# Designing an antibody against an E. coli PapB/FocB regulator

A histidine on one of the target's helices sits at the heart of this site, flanked by charged residues and a proline-bearing loop. The target is a PapB/FocB family fimbrial expression transcriptional regulator from Escherichia coli, and the binder is an antibody Fv. All structures and binding outcomes here are computed, not measured.

Target sequence: MLLRNGMGLLSKDRYTSPGSMSIEHFRCLVEISSINSQKTIMAMEDYFVHGKTRKEACERNNVAQSYFSISVKSLLR

Starting antibody: VH: EVKLEESGGGLVQPGGSMKLSCAASGFTFSLLYMDWVRQSPEKGLEWVAEIAPKIYNYAIHYAESVKGRFTVSRDDSKSSVYLQMNSLRAEDTGIYYCSGIAMKYWGQGTLVTVSA VL: QVVLTQSPGIMSASPGEKVTITCSASSSVDDLYWFQQKPGTSPKLWIYSTDDLASGVPARFRGSGSGTSYSLTISRMEAEDAATYYCQQSSISSTTFGGGTKLEIK

Predicted starting complex, target first:
Amino acid sequence: MLLRNGMGLLSKDRYTSPGSMSIEHFRCLVEISSINSQKTIMAMEDYFVHGKTRKEACERNNVAQSYFSISVKSLLR
Amino acid sequence: EVKLEESGGGLVQPGGSMKLSCAASGFTFSLLYMDWVRQSPEKGLEWVAEIAPKIYNYAIHYAESVKGRFTVSRDDSKSSVYLQMNSLRAEDTGIYYCSGIAMKYWGQGTLVTVSA
Amino acid sequence: QVVLTQSPGIMSASPGEKVTITCSASSSVDDLYWFQQKPGTSPKLWIYSTDDLASGVPARFRGSGSGTSYSLTISRMEAEDAATYYCQQSSISSTTFGGGTKLEIK
């Protein structure tokens, strides 16, 4: 939520595309989220920090793409 | 600003060798997957290789067409990725790009011509 | 290996015309990327994750699809939209591109 306050003036693409976050920002968002699944967190890190596509990140971590999308919305809310 | 710049292309005979370099700036290179992609009129865009960041032990994947002939490597201290190409064939001719962040960023490309 | 087949290979459109380019996959992908390339330049990420526009892409562009059937739509063709468009999918085993669609302005 702290990043959402700072992001309120920024485009959606800046914070929703692959590789769009620093690792520090990602870790902060995870810390204040309700997301507890380690494999989902690892998939989101692969996507947001390391710059993999959603499909690749999900395949690598055994996460359904639909669940990943829901989790991303929760992370960025 | 993110920049990727390839170099090392040129003319080479079949069976020859060539090493390409890609210098990156403007992002935390050591955290990113990096890719090589090539383009030719005959085959269009063709993915060549990927190298993972250090946290995944620099894991590497190659396209089947180049496996055993090409070697990708990276040097995080120089923010650079490399492609060593051996046993080159005419079908390896093309523009070689380095790319990062799910191919959001591309360099300008370097031309490799394999011709007798 | 997932094969991406784009259609048409070449097309022309007048300014203001709606344009639809298709990409058919040999198996389900559910995460399709589109790239725009103009002559003498490298490809540019245009649409990511099937339907999300990359930064700076005009709102007249739309991506859609699921499973094996995907499209890129331009609601009103502009002269600057003339380019070659490529679809792309990635898996941990391989990345593949479509053959491209060359879009020309009439």

H: and L: mark heavy- and light-chain residues, and unprefixed residues belong to the target. Numbering runs sequentially along each chain, not by an antibody scheme. Each variant is built on and compared with the reference, the best design so far.

## 1. H:I101T

What does threonine do in place of H:Ile101 in CDR-H3?

Result: The variant is predicted to bind far worse. Isoleucine rests against Pro18 and Gly19, while the variant cannot be placed reliably on the target. This design may depend on that nonpolar contact.

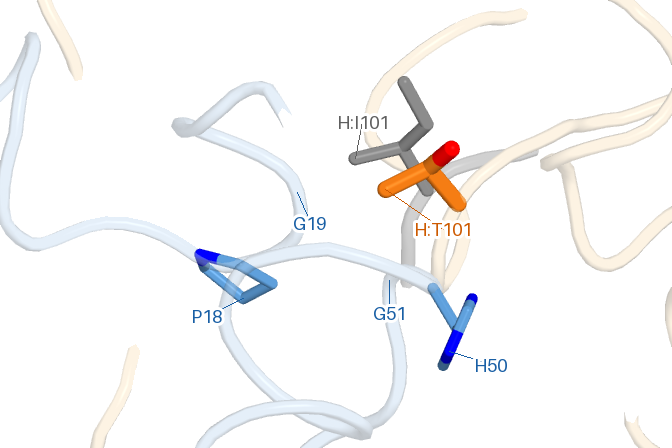
H:I101T overlaid on the reference pose near Pro18 and Gly19, with the old side chain gray, the new one orange and target residues blue. Here and below, any dashes link polar atoms that lie close in one sampled model; the text goes by what most predictions agree on, which may be fewer bonds.

## 2. L:S90E

How does glutamate fare at L:Ser90 in CDR-L3?

Result: Predicted affinity is much lower. Serine lies against Glu56, so the replacement probably brings two negative charges together. No dependable binding geometry emerges.

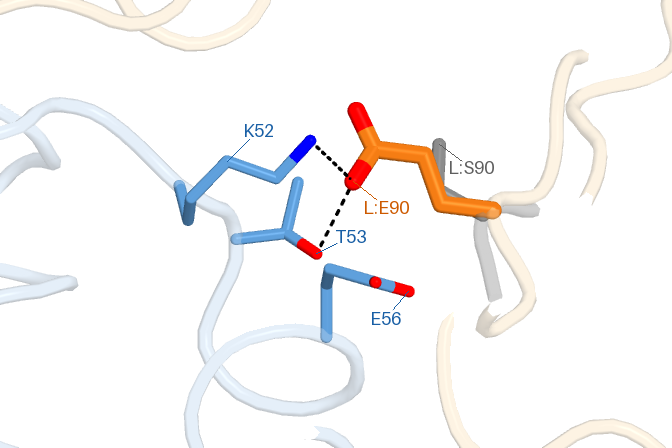
L:S90E with Lys52, Thr53 and Glu56.

## 3. H:E50F

What happens when H:Glu50 in CDR-H2 becomes phenylalanine?

Result: This is predicted to diminish binding sharply. Glutamate forms a salt bridge with Lys52, despite lying near Glu56. The variant's placement is uncertain, but losing the bridge and adding bulk plausibly outweigh any relief from repulsion.

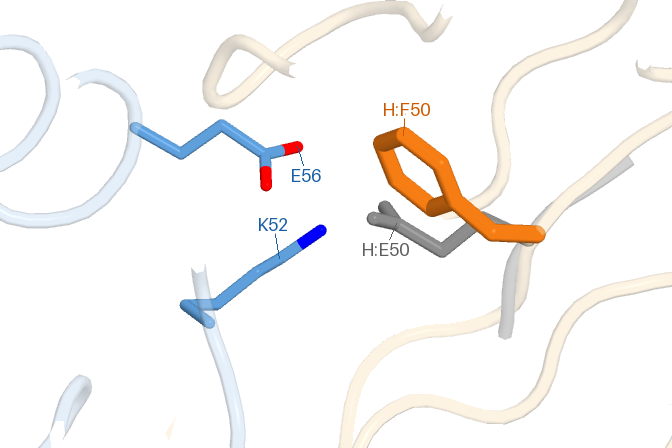
H:E50F overlaid on the reference pose near Lys52 and Glu56.

## 4. L:L53F

What follows from phenylalanine at L:Leu53 in CDR-L2?

Result: The variant is predicted to bind much worse. Leucine has no consistent target contact and the variant has no trustworthy pose, so contacts leave the loss unexplained.

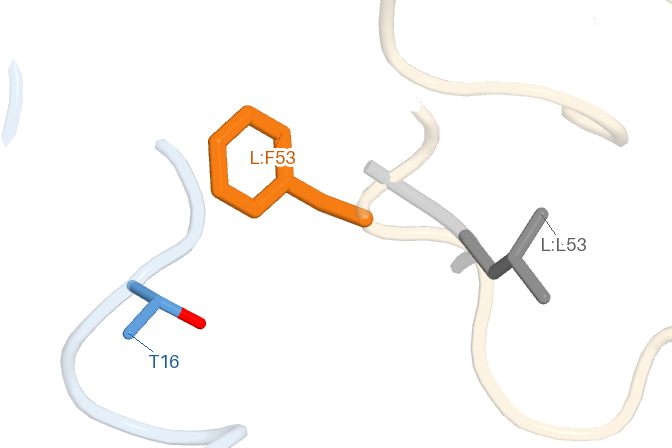
L:L53F with Thr16.

## 5. L:D31Q

How does glutamine compare with L:Asp31 in CDR-L1?

Result: Predicted affinity is far lower. Aspartate nestles against Arg54 and Lys55 and hydrogen-bonds to their backbone. Longer, neutral glutamine probably suits this positive patch less well, though its position is unresolved.

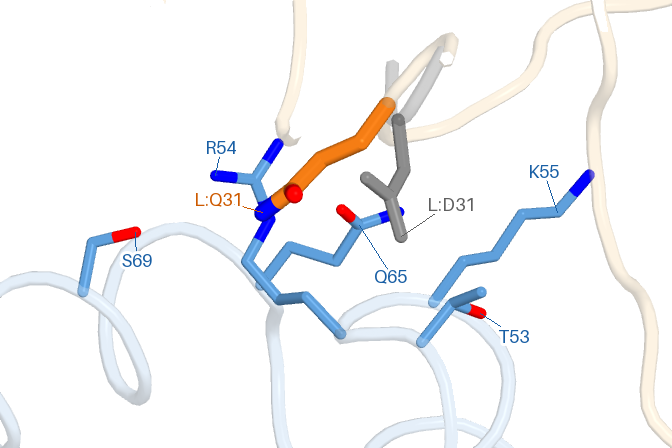
L:D31Q overlaid on the reference pose near Arg54 and Lys55.

## 6. L:I92D

What does aspartate do at L:Ile92 in CDR-L3?

Result: The replacement is predicted to diminish binding greatly. Isoleucine lies against Glu59 and Arg60, and its backbone hydrogen-bonds to Glu59. The variant yields no convincing complex, perhaps because aspartate sacrifices nonpolar surface and repels Glu59.

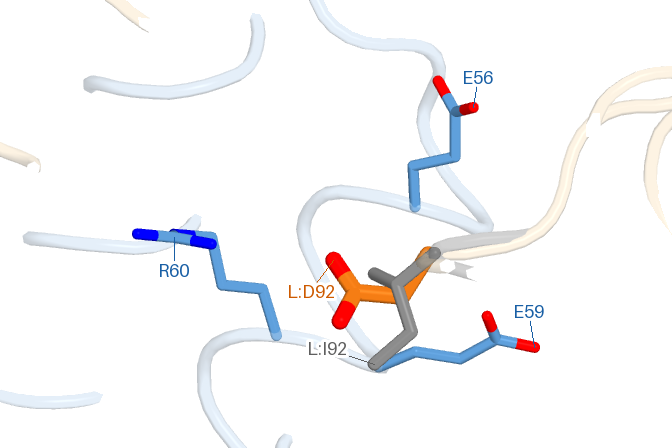
L:I92D with Glu56, Glu59 and Arg60.

## 7. L:T50V

What happens when L:Thr50 in CDR-L2 becomes valine?

Result: The variant is predicted to bind better and becomes the reference. Both similarly shaped side chains only graze Arg54, but L:Val29 gains contact with Lys55. Exchanging a hydroxyl for a methyl may therefore help indirectly, by settling neighboring loops.

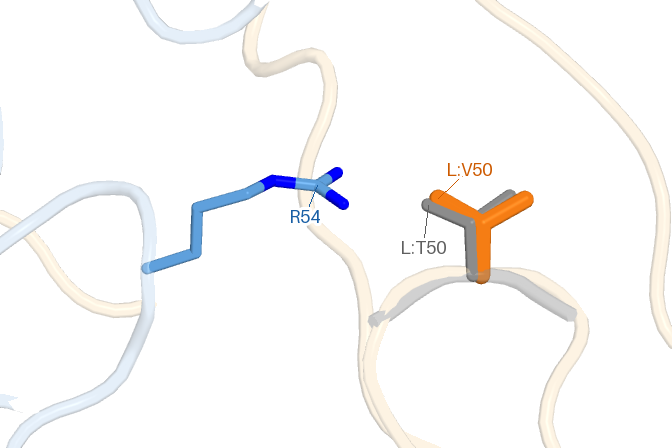
L:T50V with Arg54.

## 8. H:Y33R

How does arginine fare at H:Tyr33 in CDR-H1?

Result: Predicted affinity is much lower. Tyrosine hydrogen-bonds to Asp46 and Arg60, touches Asp46, His50 and Lys52, and makes a backbone-to-backbone hydrogen bond with His50. The variant cannot be positioned with confidence. Arginine lacks the ring and may be repelled by Lys52 and Arg60.

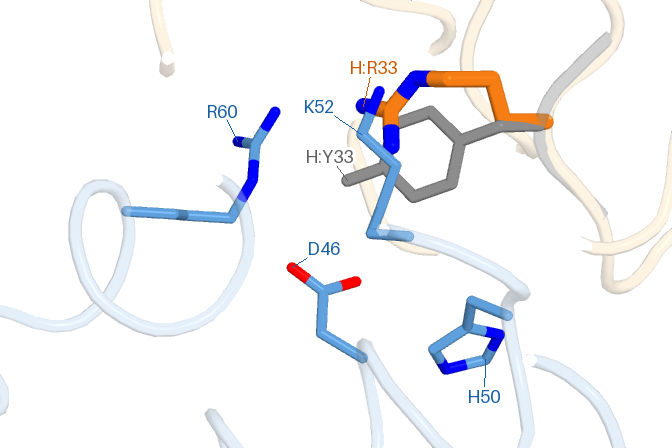
H:Y33R overlaid on the reference pose near Asp46, His50, Lys52 and Arg60.

## 9. H:Y56H

What does histidine do in place of H:Tyr56 in CDR-H2?

Result: Predicted binding is about the same, so the reference stands. Histidine keeps the hydrogen bond to Asp46 and trades contact with Arg60 for Met42. Elsewhere, H:Tyr33 touches Arg60, H:Glu50 forms a salt bridge with it, and H:Pro53 meets His50, all without net benefit.

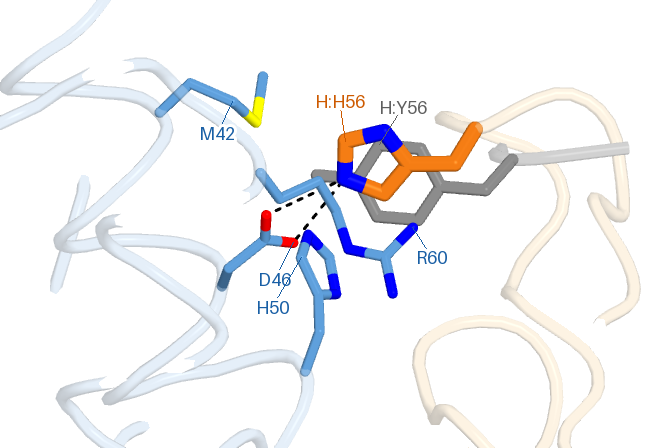
H:Y56H with Met42, Asp46, His50 and Arg60.

## 10. H:L32R

What follows from arginine at H:Leu32 in CDR-H1?

Result: This is predicted to boost binding, and the variant becomes the reference. Arginine retains leucine's contact with His50 and adds a hydrogen bond to the Val49 backbone, while H:Pro53 also meets His50. A long side chain with a polar tip appears to supply both packing and anchoring.

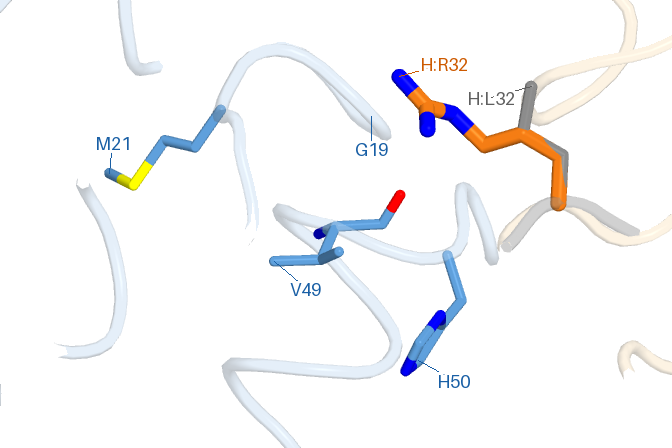
H:L32R with Gly19, Val49 and His50.

## 11. H:Y56H

How does histidine at H:Tyr56 fare with H:Arg32 present?

Result: Predicted affinity is essentially unchanged, and tyrosine stays. Here tyrosine touches Asp46, His50 and Arg60, whereas histidine touches Met42 and Asp46 and hydrogen-bonds to the latter. H:Ala102 gains contact with Lys52. Gains and losses seem to balance.

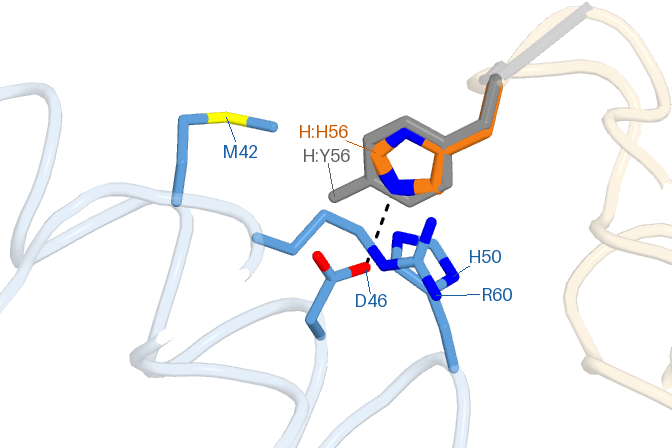
H:Y56H with Met42, Asp46, His50 and Arg60.

## 12. L:Y33F

What happens when L:Tyr33 in CDR-L1 becomes phenylalanine?

Result: The variant is predicted to bind far worse. The ring still touches Thr53 and now reaches Pro18, and L:Asp52 gains a salt bridge with Lys12. However, L:Val29 loses its backbone hydrogen bond to Gln65, and L:Asp31 its salt bridge with Arg54. The hydroxyl may help hold CDR-L1 in position.

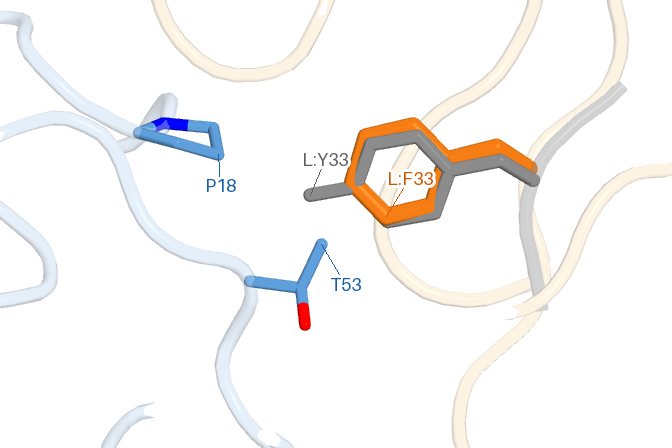
L:Y33F with Pro18 and Thr53.

## 13. H:I101T

What does threonine at H:Ile101 do in the current reference?

Result: Predicted affinity is higher, and this becomes the reference. Both side chains touch Gly19. With threonine, H:Arg32 also touches Gly19, H:Tyr56 hydrogen-bonds to Asp46, and H:Ala102 meets Lys52.

The same replacement was strongly unfavorable in variant 1, before L:T50V + H:L32R. Isoleucine has since lost its Pro18 contact, so there may be less to give up, and smaller threonine may make room for H:Arg32. Neither earlier replacement is isolated as the cause.

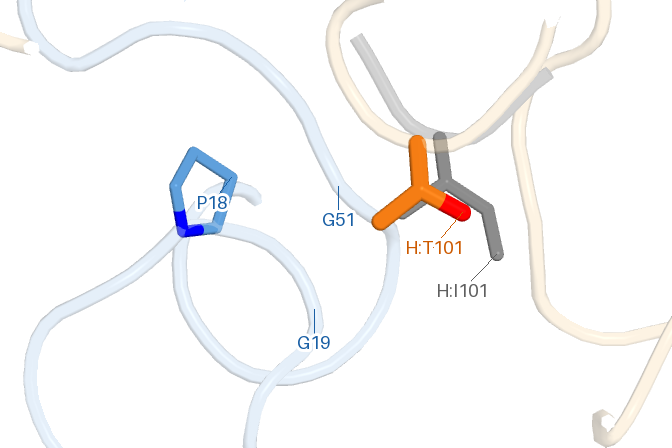
H:I101T with Pro18, Gly19 and Gly51.

## 14. H:A102Y

How does tyrosine fare at H:Ala102 in CDR-H3?

Result: This is predicted to diminish binding severely. Alanine fits against Pro18 and Lys52, with a backbone-to-backbone hydrogen bond to Gly51. No reliable arrangement is found for tyrosine, whose ring probably crowds this close approach.

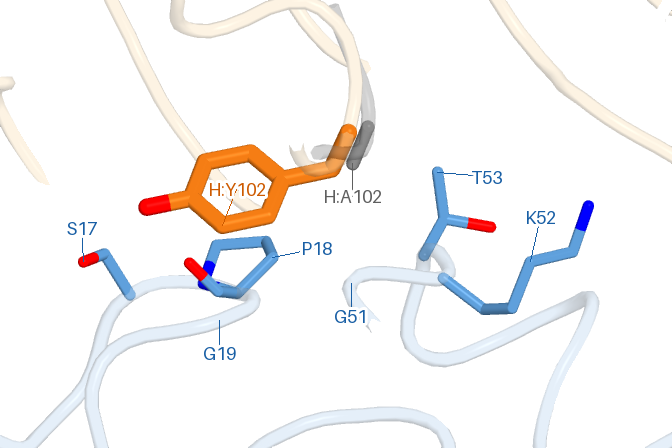
H:A102Y overlaid on the reference pose near Pro18, Gly51 and Lys52.

## 15. H:Y56H

What does histidine at H:Tyr56 do alongside H:Thr101?

Result: Predicted binding again holds steady, and tyrosine is retained. Histidine preserves the Asp46 hydrogen bond and exchanges contact with His50 for Met42. H:Glu50 gains a salt bridge with Arg60, while H:Arg32 loses contact with Gly19. Either polar ring seems adequate beside Asp46.

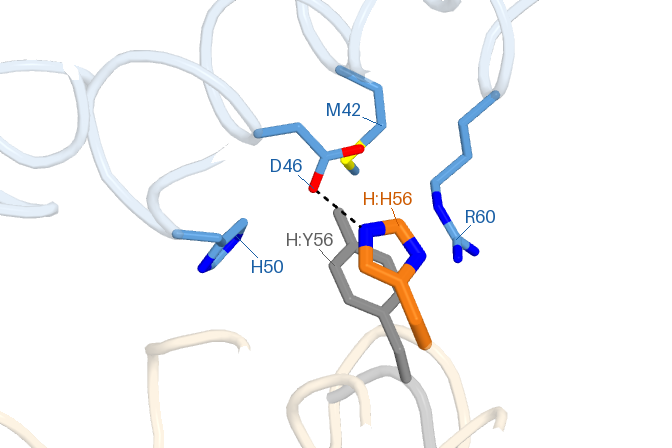
H:Y56H with Met42, Asp46, His50 and Arg60.

## 16. L:Y48F

What happens when framework residue L:Tyr48 becomes phenylalanine?

Result: Predicted affinity is similar, so the reference stays. The hydrogen bond to Thr16 disappears, but the ring still covers Thr16, Ser17 and Pro18. Unlike at L:Tyr33, the hydroxyl appears dispensable.

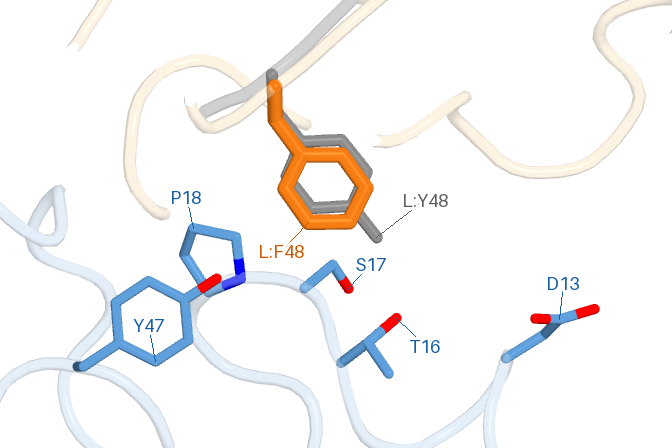
L:Y48F with Thr16, Ser17 and Pro18.

## 17. H:T101K

How does lysine compare with H:Thr101 in CDR-H3?

Result: The variant is predicted to bind much worse. Threonine sits against Gly19, and lysine leaves the docking uncertain. Its length may not fit, or its charge may conflict with H:Arg32.

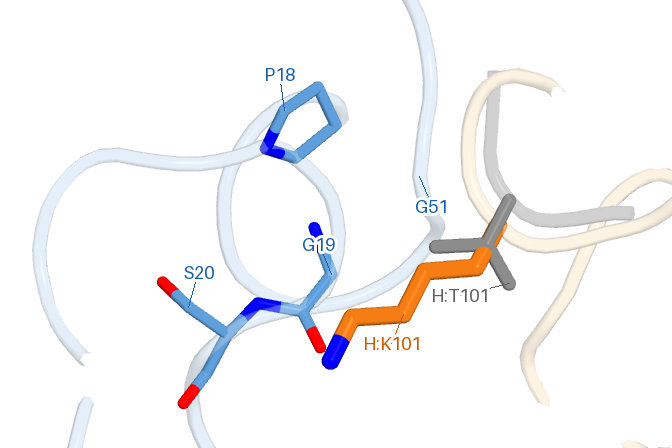
H:T101K overlaid on the reference pose near Pro18, Gly19 and Ser20.

## 18. L:D52E

What follows from glutamate at L:Asp52 in CDR-L2?

Result: Predicted binding hardly changes, and aspartate stays. Although it pairs with Lys12 in the starting design, neither acid keeps a target contact here, which may explain the tolerance.

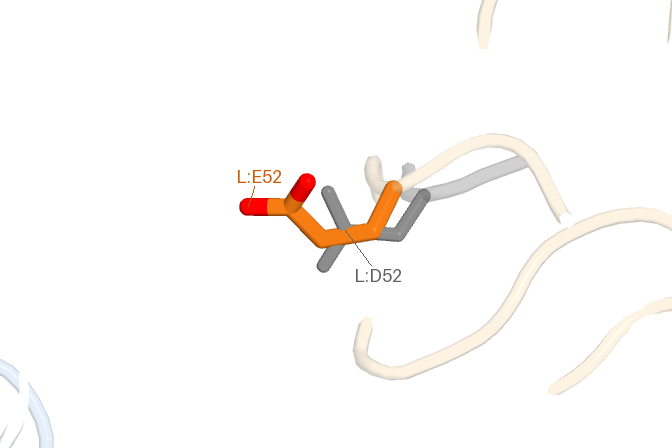
L:D52E, with no target residue close enough to be drawn.

## What this target wants from a binder

The best design carries L:T50V + H:L32R + H:I101T and is predicted to bind far better than the starting antibody.

Final antibody: VH: EVKLEESGGGLVQPGGSMKLSCAASGFTFSLRYMDWVRQSPEKGLEWVAEIAPKIYNYAIHYAESVKGRFTVSRDDSKSSVYLQMNSLRAEDTGIYYCSGTAMKYWGQGTLVTVSA VL: QVVLTQSPGIMSASPGEKVTITCSASSSVDDLYWFQQKPGTSPKLWIYSVDDLASGVPARFRGSGSGTSYSLTISRMEAEDAATYYCQQSSISSTTFGGGTKLEIK

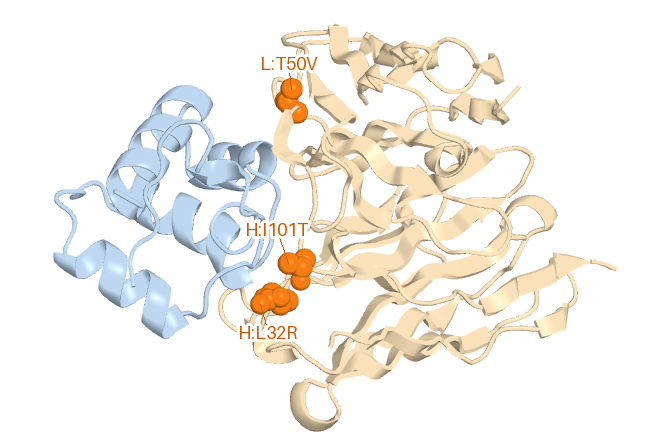
The final complex, with the target pale blue, the binder pale orange and side chains that differ from the start as orange spheres.

The predictions favor a heavy chain that surrounds His50 with H:Leu31, H:Arg32, H:Tyr33, H:Pro53 and H:Tyr56. Arginine at H:32 reaches the backbone of Gly19 and Val49. Tyrosine at H:33 links Asp46 and Arg60, while H:56 accepts tyrosine or histidine. Beside Pro18 and Gly19, compact side chains are favored: alanine at H:102 and, once L:Val50 and H:Arg32 are present, threonine at H:101.

The predictions also favor acids facing basic target residues, with H:Glu50 at Lys52 and L:Asp31 at Arg54 and Lys55. Elsewhere in the light chain, they favor tyrosine at L:33, an aromatic ring at L:48, valine at L:50, small neutral serine at L:90 and nonpolar isoleucine at L:92.

They disfavor acids facing Glu56 or Glu59 from CDR-L3, arginine at H:33, lysine at H:101, and bulky rings at H:50, H:102 or L:53. They also disfavor removing the L:Tyr33 hydroxyl or exchanging L:Asp31 for glutamine.